Changing a nanobody against a luciferase-like monooxygenase

The target is a luciferase-like monooxygenase from Actinomycetes: MYSRRHIDLLRVVSADVVVAEDEATARELATGYGLWVRSIRSGEGAIPFPTPDEARAHHWSAADRELVADRTQTQFVGSPAGVADQLEVLRDATGADELLITTITHDHADRVRSYELLAEEWARR

The starting nanobody, numbered sequentially rather than by an antibody scheme: QVQLQESGGGLVQPGGSLRLSCAASGTIDGLGLMGWYRQAPGKERELVASIFSDGTTKYAESVEGRFTISRDNVKNTLYLQMNSLKPEDTAMYYCRDVFQDSWGQGTQVTVSS

Every structure, and every rise or fall in binding, is a computed estimate and not a measurement.

In what direction, if any, would p.Phe99Leu + p.Gln100Arg + p.Asp101Arg in CDR3 move predicted binding?

Result: Upward, and this variant becomes the working design. Arg100 hydrogen-bonds to target Gln73, which Gln100 only rested against. Arg101 keeps Asp101's contact with target Gln86 and adds hydrogen bonds to the backbone of target Gln73 and Gln75. Leu99 still meets target Thr74 but gives up the phenylalanine's contacts with target Phe76 and Gln86. The nanobody shifts, and its Ser50 gains a hydrogen bond to the backbone of target Ala93. Arginine's long reach and hydrogen-bond donors may suit this polar patch, though the changes cannot be credited separately.

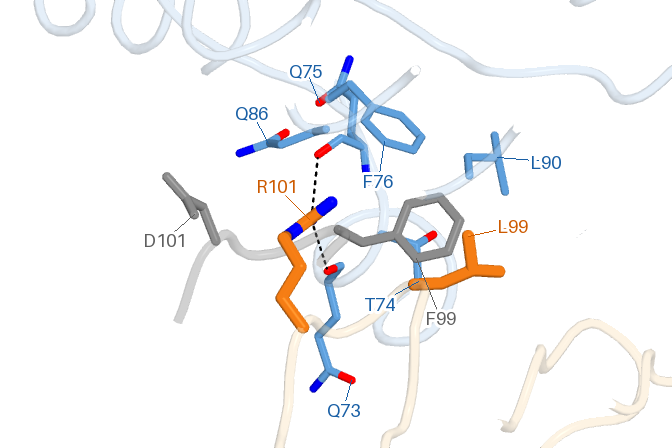
Changes p.Phe99Leu and p.Asp101Arg beside target Gln73 to Phe76 and Gln86, with old side chains gray, new ones orange and target residues blue. Throughout, dashed lines are the polar contacts of just the one model drawn; the discussion ignores those that don't recur across predictions.

Does p.Lys58Phe in CDR2 strengthen predicted binding?

Result: No, it gets weaker. Lys58 hydrogen-bonds to the backbone of target Asp92, near the end of a helix, and touches target Gly95. The ring lies against target Arg11, Thr94 and Gly95 but cannot make that bond, and apparently does not make up for it.

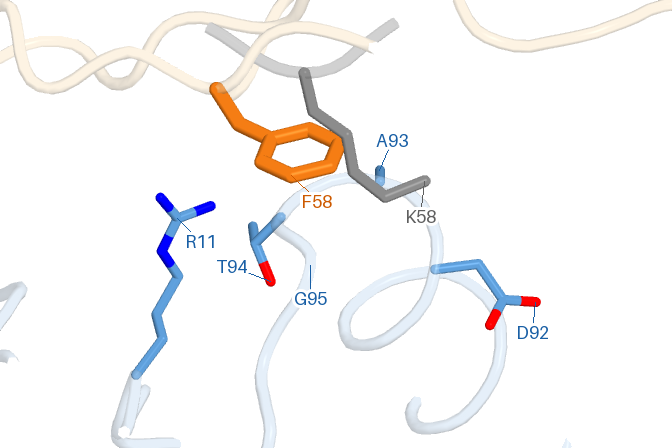
Change p.Lys58Phe with target Arg11 and Asp92 to Gly95.

Does p.Gly32Lys + p.Lys58Phe + p.Val98Ile, spanning all three CDRs, reduce predicted affinity?

Result: Yes, sharply. In a shifted pose, Lys32 reaches target Gln73, Thr74 and Phe76, which the glycine did not, and Ile98 touches target Ala93 as the valine did. Phe58 again forfeits the bond to target Asp92, and the nanobody's Arg101 leaves target Gln86. Phe58 is unfavorable alone, but the further drop cannot be assigned to one change.

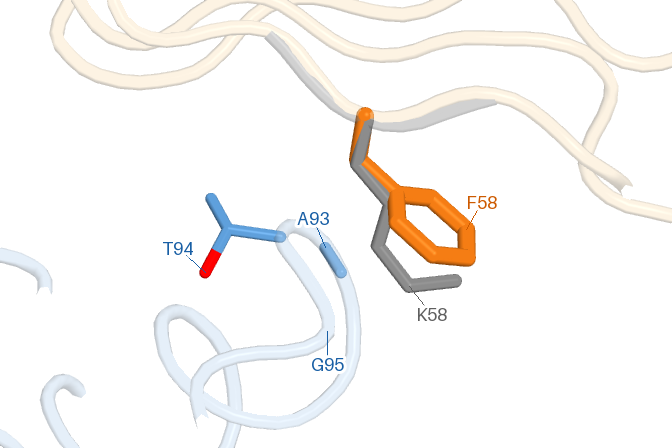
Change p.Lys58Phe near target Ala93, Thr94 and Gly95, with the old nanobody laid onto the new pose.

Which way, if at all, would p.Leu99Phe + p.Arg100Gly + p.Arg101Tyr move modelled binding?

Result: Far downward, with no reliable placement on the target. Both CDR3 arginines go, and with them the side chains donating hydrogen bonds around target Gln73 and Gln75. That seems a likelier cause than Phe99, which the starting design accommodates.

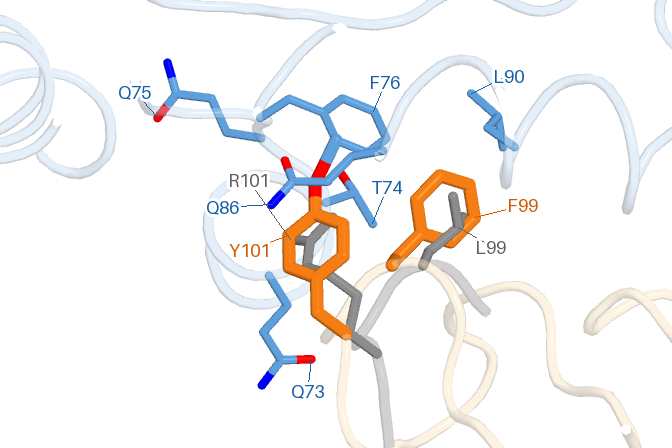
Changes p.Arg101Tyr and p.Leu99Phe with target Gln73 to Phe76, Gln86 and Leu90.

Is binding expected to strengthen with p.Phe52Ser in CDR2?

Result: No, it weakens greatly, and the complex cannot be modelled with confidence. Phe52 rests on target Thr94, and a small, polar serine probably cannot replace the ring's broad nonpolar surface.

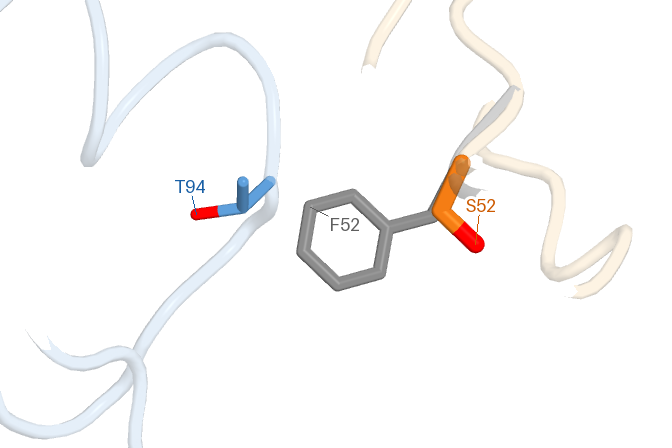
Change p.Phe52Ser near target Thr94, with the variant laid onto the earlier design's pose.

Does p.Asp54Ser in CDR2 lower the computed affinity?

Result: Yes, steeply, and no dependable pose emerges. Asp54 forms a salt bridge with target Arg11 in the starting design but has no steady partner in the working design, so its contacts do not explain the loss.

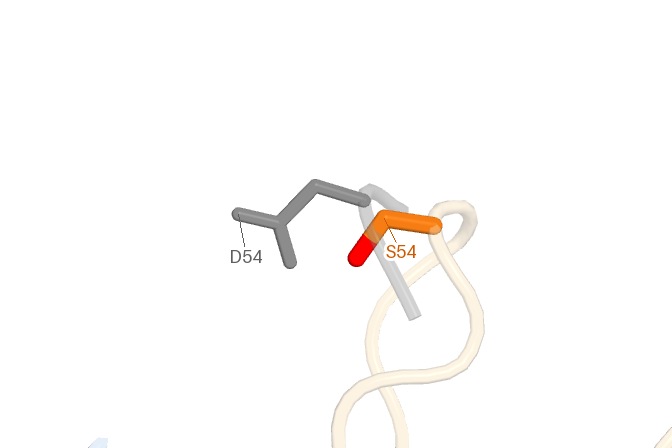
Change p.Asp54Ser, with no target residue near enough to draw.

Where would p.Arg100Lys + p.Arg101Asn take predicted binding?

Result: A long way down. Neither new residue holds the target, the arginines' bonds to target Gln73 and Gln75 vanish, and the shifted nanobody loses contacts with target Ala93 and Thr94. Lysine keeps the charge at position 100, so arginine's forked hydrogen-bonding tip may matter, although Asn101 could account for the drop.

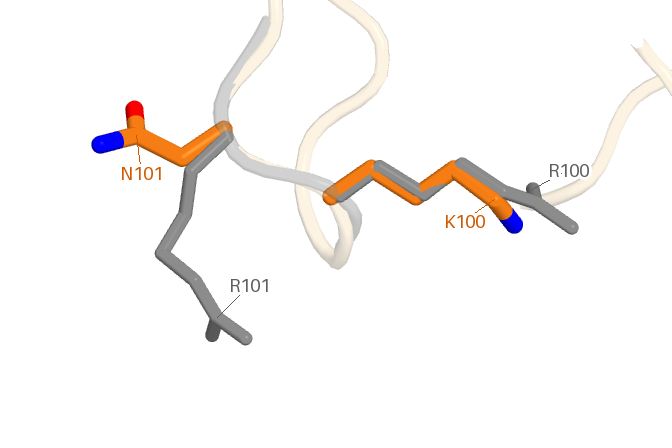
Changes p.Arg101Asn and p.Arg100Lys, with the old nanobody laid onto the new pose and no target residue in drawing range.

Does p.Phe52Ser + p.Arg100His strengthen modelled binding?

Result: No, it is much weaker, and the placement is uncertain. The variant gives up the ring on target Thr94 and the arginine bonded to target Gln73. Ser52 alone has this effect, so little can be learned about histidine.

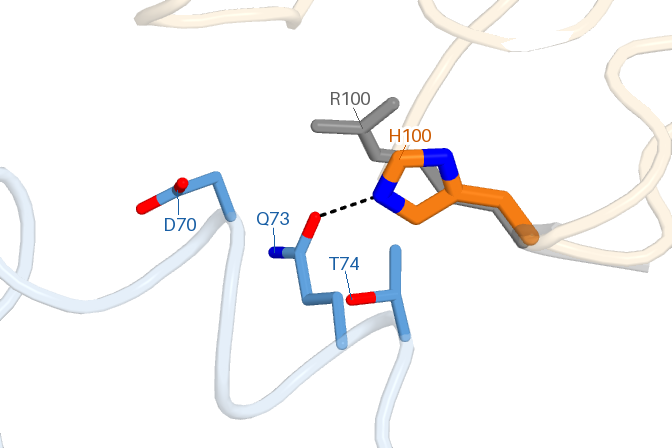
Change p.Arg100His with target Asp70, Gln73 and Thr74.

Does p.Leu33Met in CDR1 reduce the expected affinity?

Result: Yes, severely, leaving no trustworthy pose. Leu33 sits against Ala93 and Thr94 of the target helix. Methionine is also hydrophobic but longer and unbranched, which suggests that shape matters here.

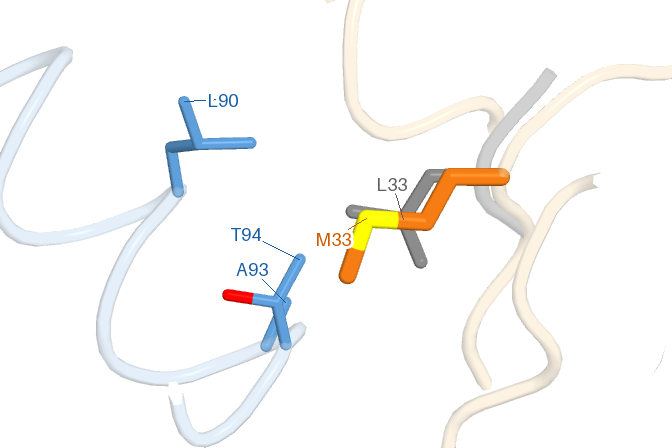
Change p.Leu33Met near target Leu90, Ala93 and Thr94, with the variant laid onto the earlier design's pose.

In what direction, if any, would p.Ser50Val in CDR2 move computed binding?

Result: Steeply downward, again without a reliable pose. Ser50 hydrogen-bonds to the backbone of target Ala93. Valine has no hydroxyl and is bulkier, so it may both remove the bond and crowd the helix.

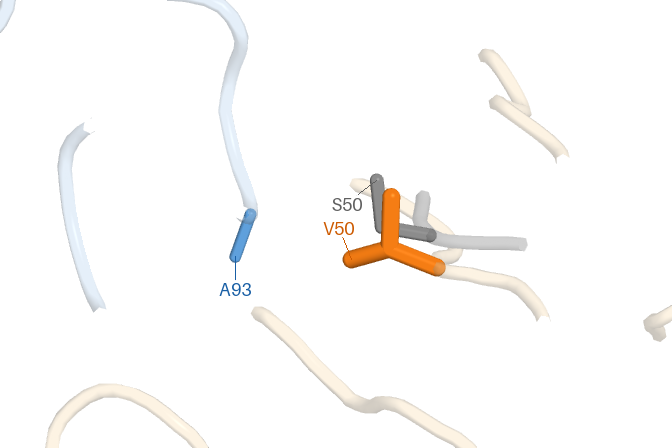
Change p.Ser50Val beside target Ala93.

Does p.Leu31His + p.Leu33Ile + p.Thr56Ser, in CDR1 and CDR2, strengthen predicted binding?

Result: No, it weakens considerably. Position 31 makes no steady contact either way, and Ser56 loses the threonine's faint touch on target Arg11. Ile33 meets target Tyr2 instead of Ala93 and Thr94. This fits a need for leucine's shape, though the other changes may contribute.

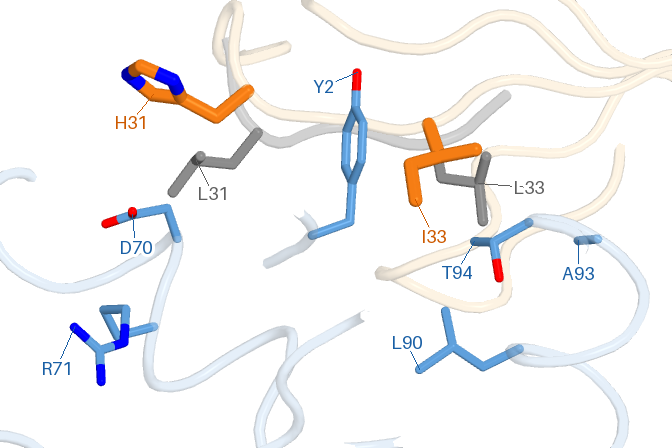
Changes p.Leu33Ile and p.Leu31His with target Tyr2, Asp70, Arg71, Leu90, Ala93 and Thr94.

Does p.Lys58Ile + p.Arg96Met, in CDR2 and CDR3, reduce predicted affinity?

Result: No, affinity seems to increase, and this becomes the working design. Ile58 trades the lysine's bond to target Asp92 for contact with target Thr94, so that bond is not indispensable. Met96 settles against target Val89, which the arginine only grazed. The pose shifts: the nanobody's Arg101 gains a bond to the backbone of target Thr74, Ile28 meets target Glu66, and Leu33 leaves target Thr94. Nonpolar side chains plausibly suit this helix face better than charged ones, but this variant does not separate their effects.

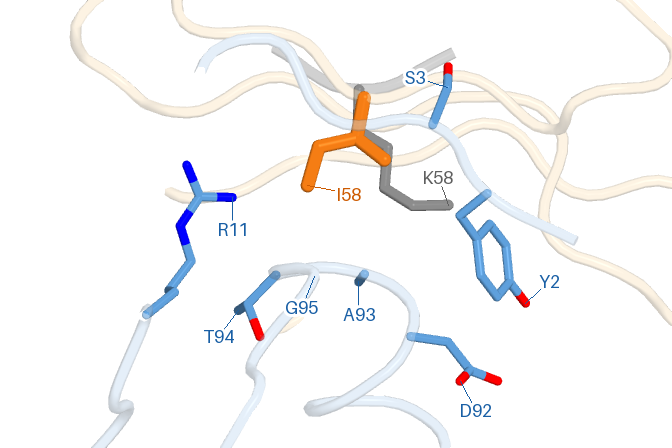
Change p.Lys58Ile with target Tyr2, Arg11 and Asp92 to Gly95.

Which way, if at all, would p.Arg100Ser move modelled binding?

Result: Sharply downward. Arg100 both lies against target Gln73 and hydrogen-bonds to it, while serine, probably too short, does neither. The nanobody's Ile28 also leaves target Glu66. Made alone, this change shows that position 100 matters in its own right.

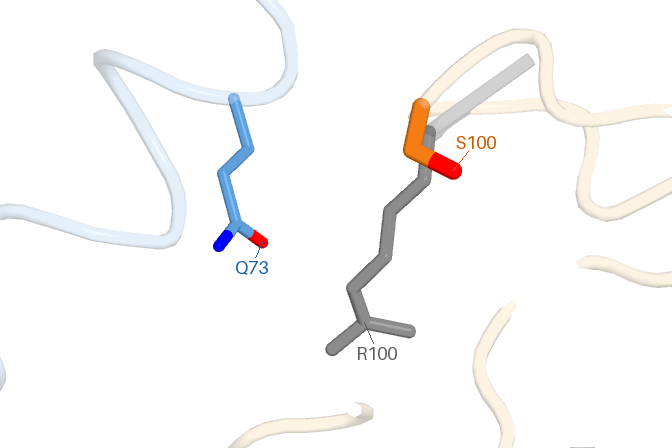
Change p.Arg100Ser beside target Gln73.

Is binding expected to strengthen with p.Thr57Gln + p.Arg100Gln?

Result: No, it weakens greatly. Position 57 in CDR2 has no steady contact before or after. In a shifted pose, Gln100 leaves target Gln73 and bonds through its backbone to target Arg91, while the nanobody's Leu33 and Met96 come off the helix. Losing the arginine is the likelier cause.

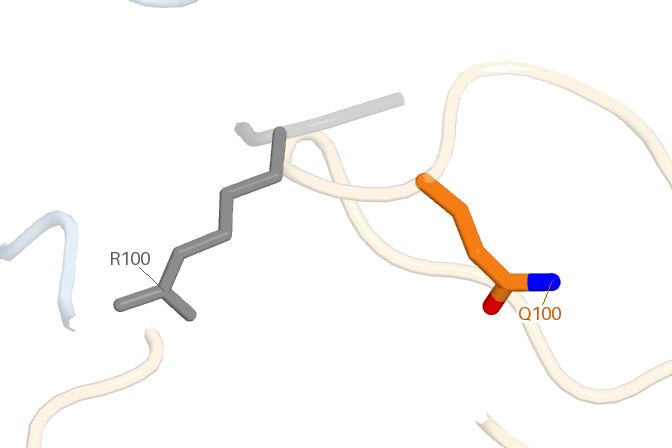
Change p.Arg100Gln, with the old nanobody laid onto the new pose and no target residue close enough to show.

Does p.Gly55Ala + p.Tyr59Phe in CDR2 lower the computed affinity?

Result: Yes, it seems to decrease. Position 55 stays clear of the target, and Phe59 loses the tyrosine's slight contact with target Met1. The nanobody's Trp103 gains target Val89 while Ile28 loses target Glu66. These small exchanges do not clearly explain the decline.

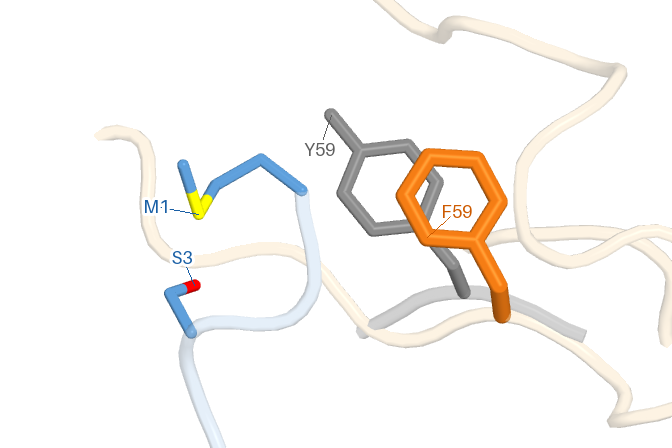
Change p.Tyr59Phe with target Met1 and Ser3.

In what direction, if any, would p.Gly32Lys alone move predicted binding?

Result: Upward, and the change joins the working design. Neither glycine nor lysine contacts the target steadily, and the nanobody's Ile28 loses target Glu66, so contacts do not explain the gain. Replacing a flexible glycine might steady CDR1, but that is a guess. The same change appeared earlier in a much poorer variant, with Phe58 and Ile98, so a combination's outcome need not hold for each part.

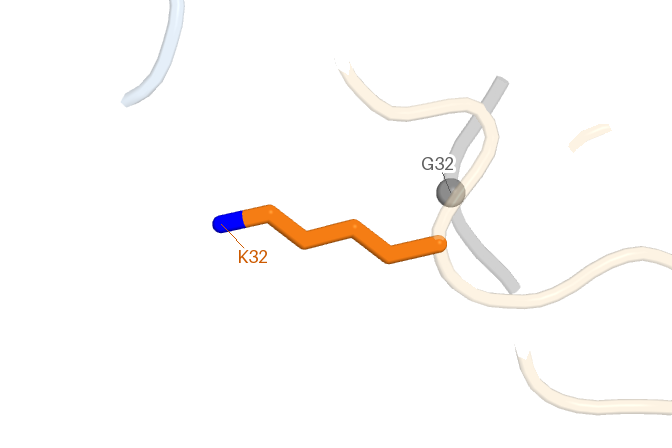
Change p.Gly32Lys, with no target residue within drawing distance.

Does p.Met96Arg, restoring the starting residue, strengthen modelled binding?

Result: No, it gets much weaker. Arginine loses methionine's contact with target Val89, the pose shifts, and the nanobody's Phe52 leaves target Thr94. This isolates the value of Met96 in the working design, probably as a nonpolar partner for the valine.

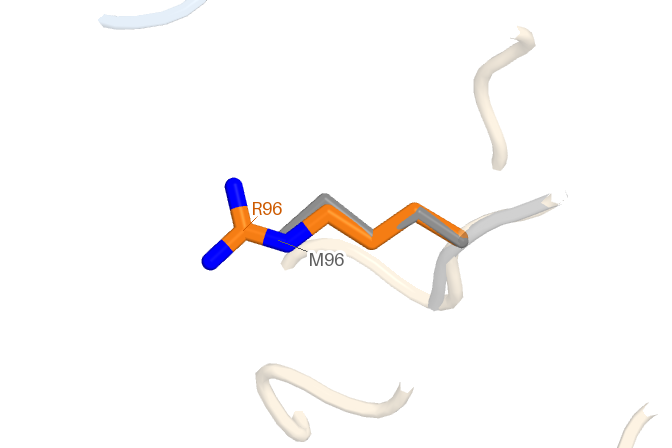
Change p.Met96Arg, with the old nanobody laid onto the new pose and no target residue near enough to draw.

Does p.Ile58Ser + p.Tyr59Ser + p.Arg100Gln reduce predicted affinity?

Result: Yes, substantially. Ser58 loses the isoleucine's contact with target Thr94, Ser59 loses a light touch on target Tyr2, and Gln100 merely brushes target Gln73 and Thr74. The pose shifts, bringing the nanobody's Val98 to target Leu90. Shorter side chains seem to loosen both parts of the interface, though their shares are unknown.

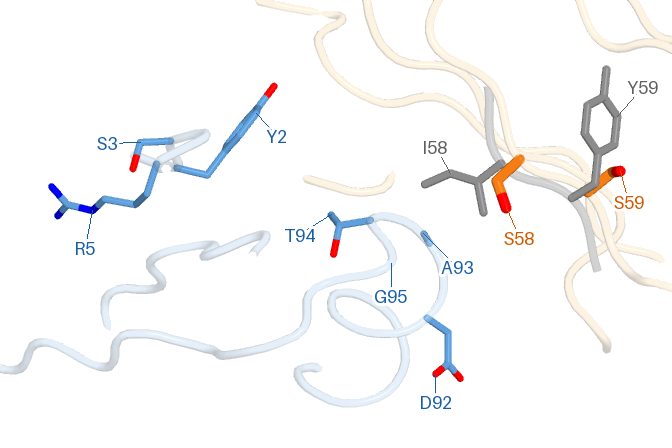
Changes p.Ile58Ser and p.Tyr59Ser with target Tyr2, Ser3, Arg5 and Asp92 to Gly95.

The best design overall carries p.Gly32Lys + p.Lys58Ile + p.Arg96Met + p.Phe99Leu + p.Gln100Arg + p.Asp101Arg. It is predicted to bind far better than the starting nanobody, with a confidently modelled interface.

Its sequence is: QVQLQESGGGLVQPGGSLRLSCAASGTIDGLKLMGWYRQAPGKERELVASIFSDGTTIYAESVEGRFTISRDNVKNTLYLQMNSLKPEDTAMYYCMDVLRRSWGQGTQVTVSS

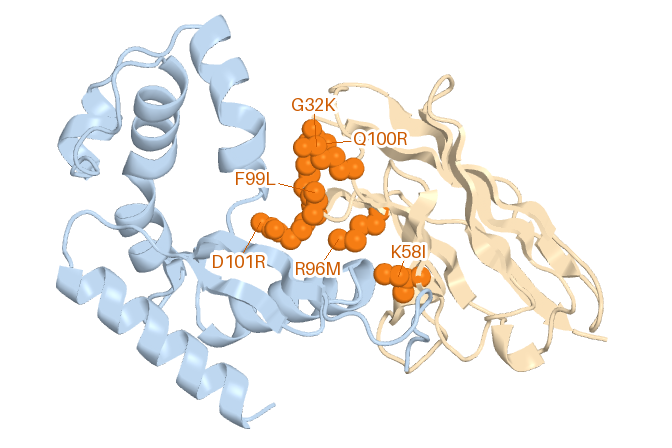
The final complex, with the target pale blue, the nanobody pale orange and side chains that differ from the start as orange spheres.

The predictions favor a binder that covers the target helix from Val89 to Thr94 with well-fitted, mostly nonpolar side chains. Met96 and framework Tyr37 meet target Val89, framework Leu47 meets target Asp92, Leu33 and Val98 meet target Ala93, and Phe52 and Ile58 meet target Thr94. Among them, a small hydroxyl at position 50 bonds to the backbone of target Ala93. Single changes support Leu33, Ser50, Phe52 and Met96, whereas Ile58 is never introduced alone.

At the neighboring polar patch, the predictions favor long hydrogen-bond donors. Arg100 holds target Gln73, while Arg101 bonds to the backbone of target Thr74 and Gln75 and lies against target Phe76 and Gln86. The nanobody's Lys32 and Asp54 are also favored, despite having no steady contacts.

The predictions argue against shortening the nanobody's CDR3 arginines, reshaping Leu33, removing the hydroxyl at 50 or the ring at 52, putting phenylalanine at 58, or returning arginine to position 96 beside the target's nonpolar Val89.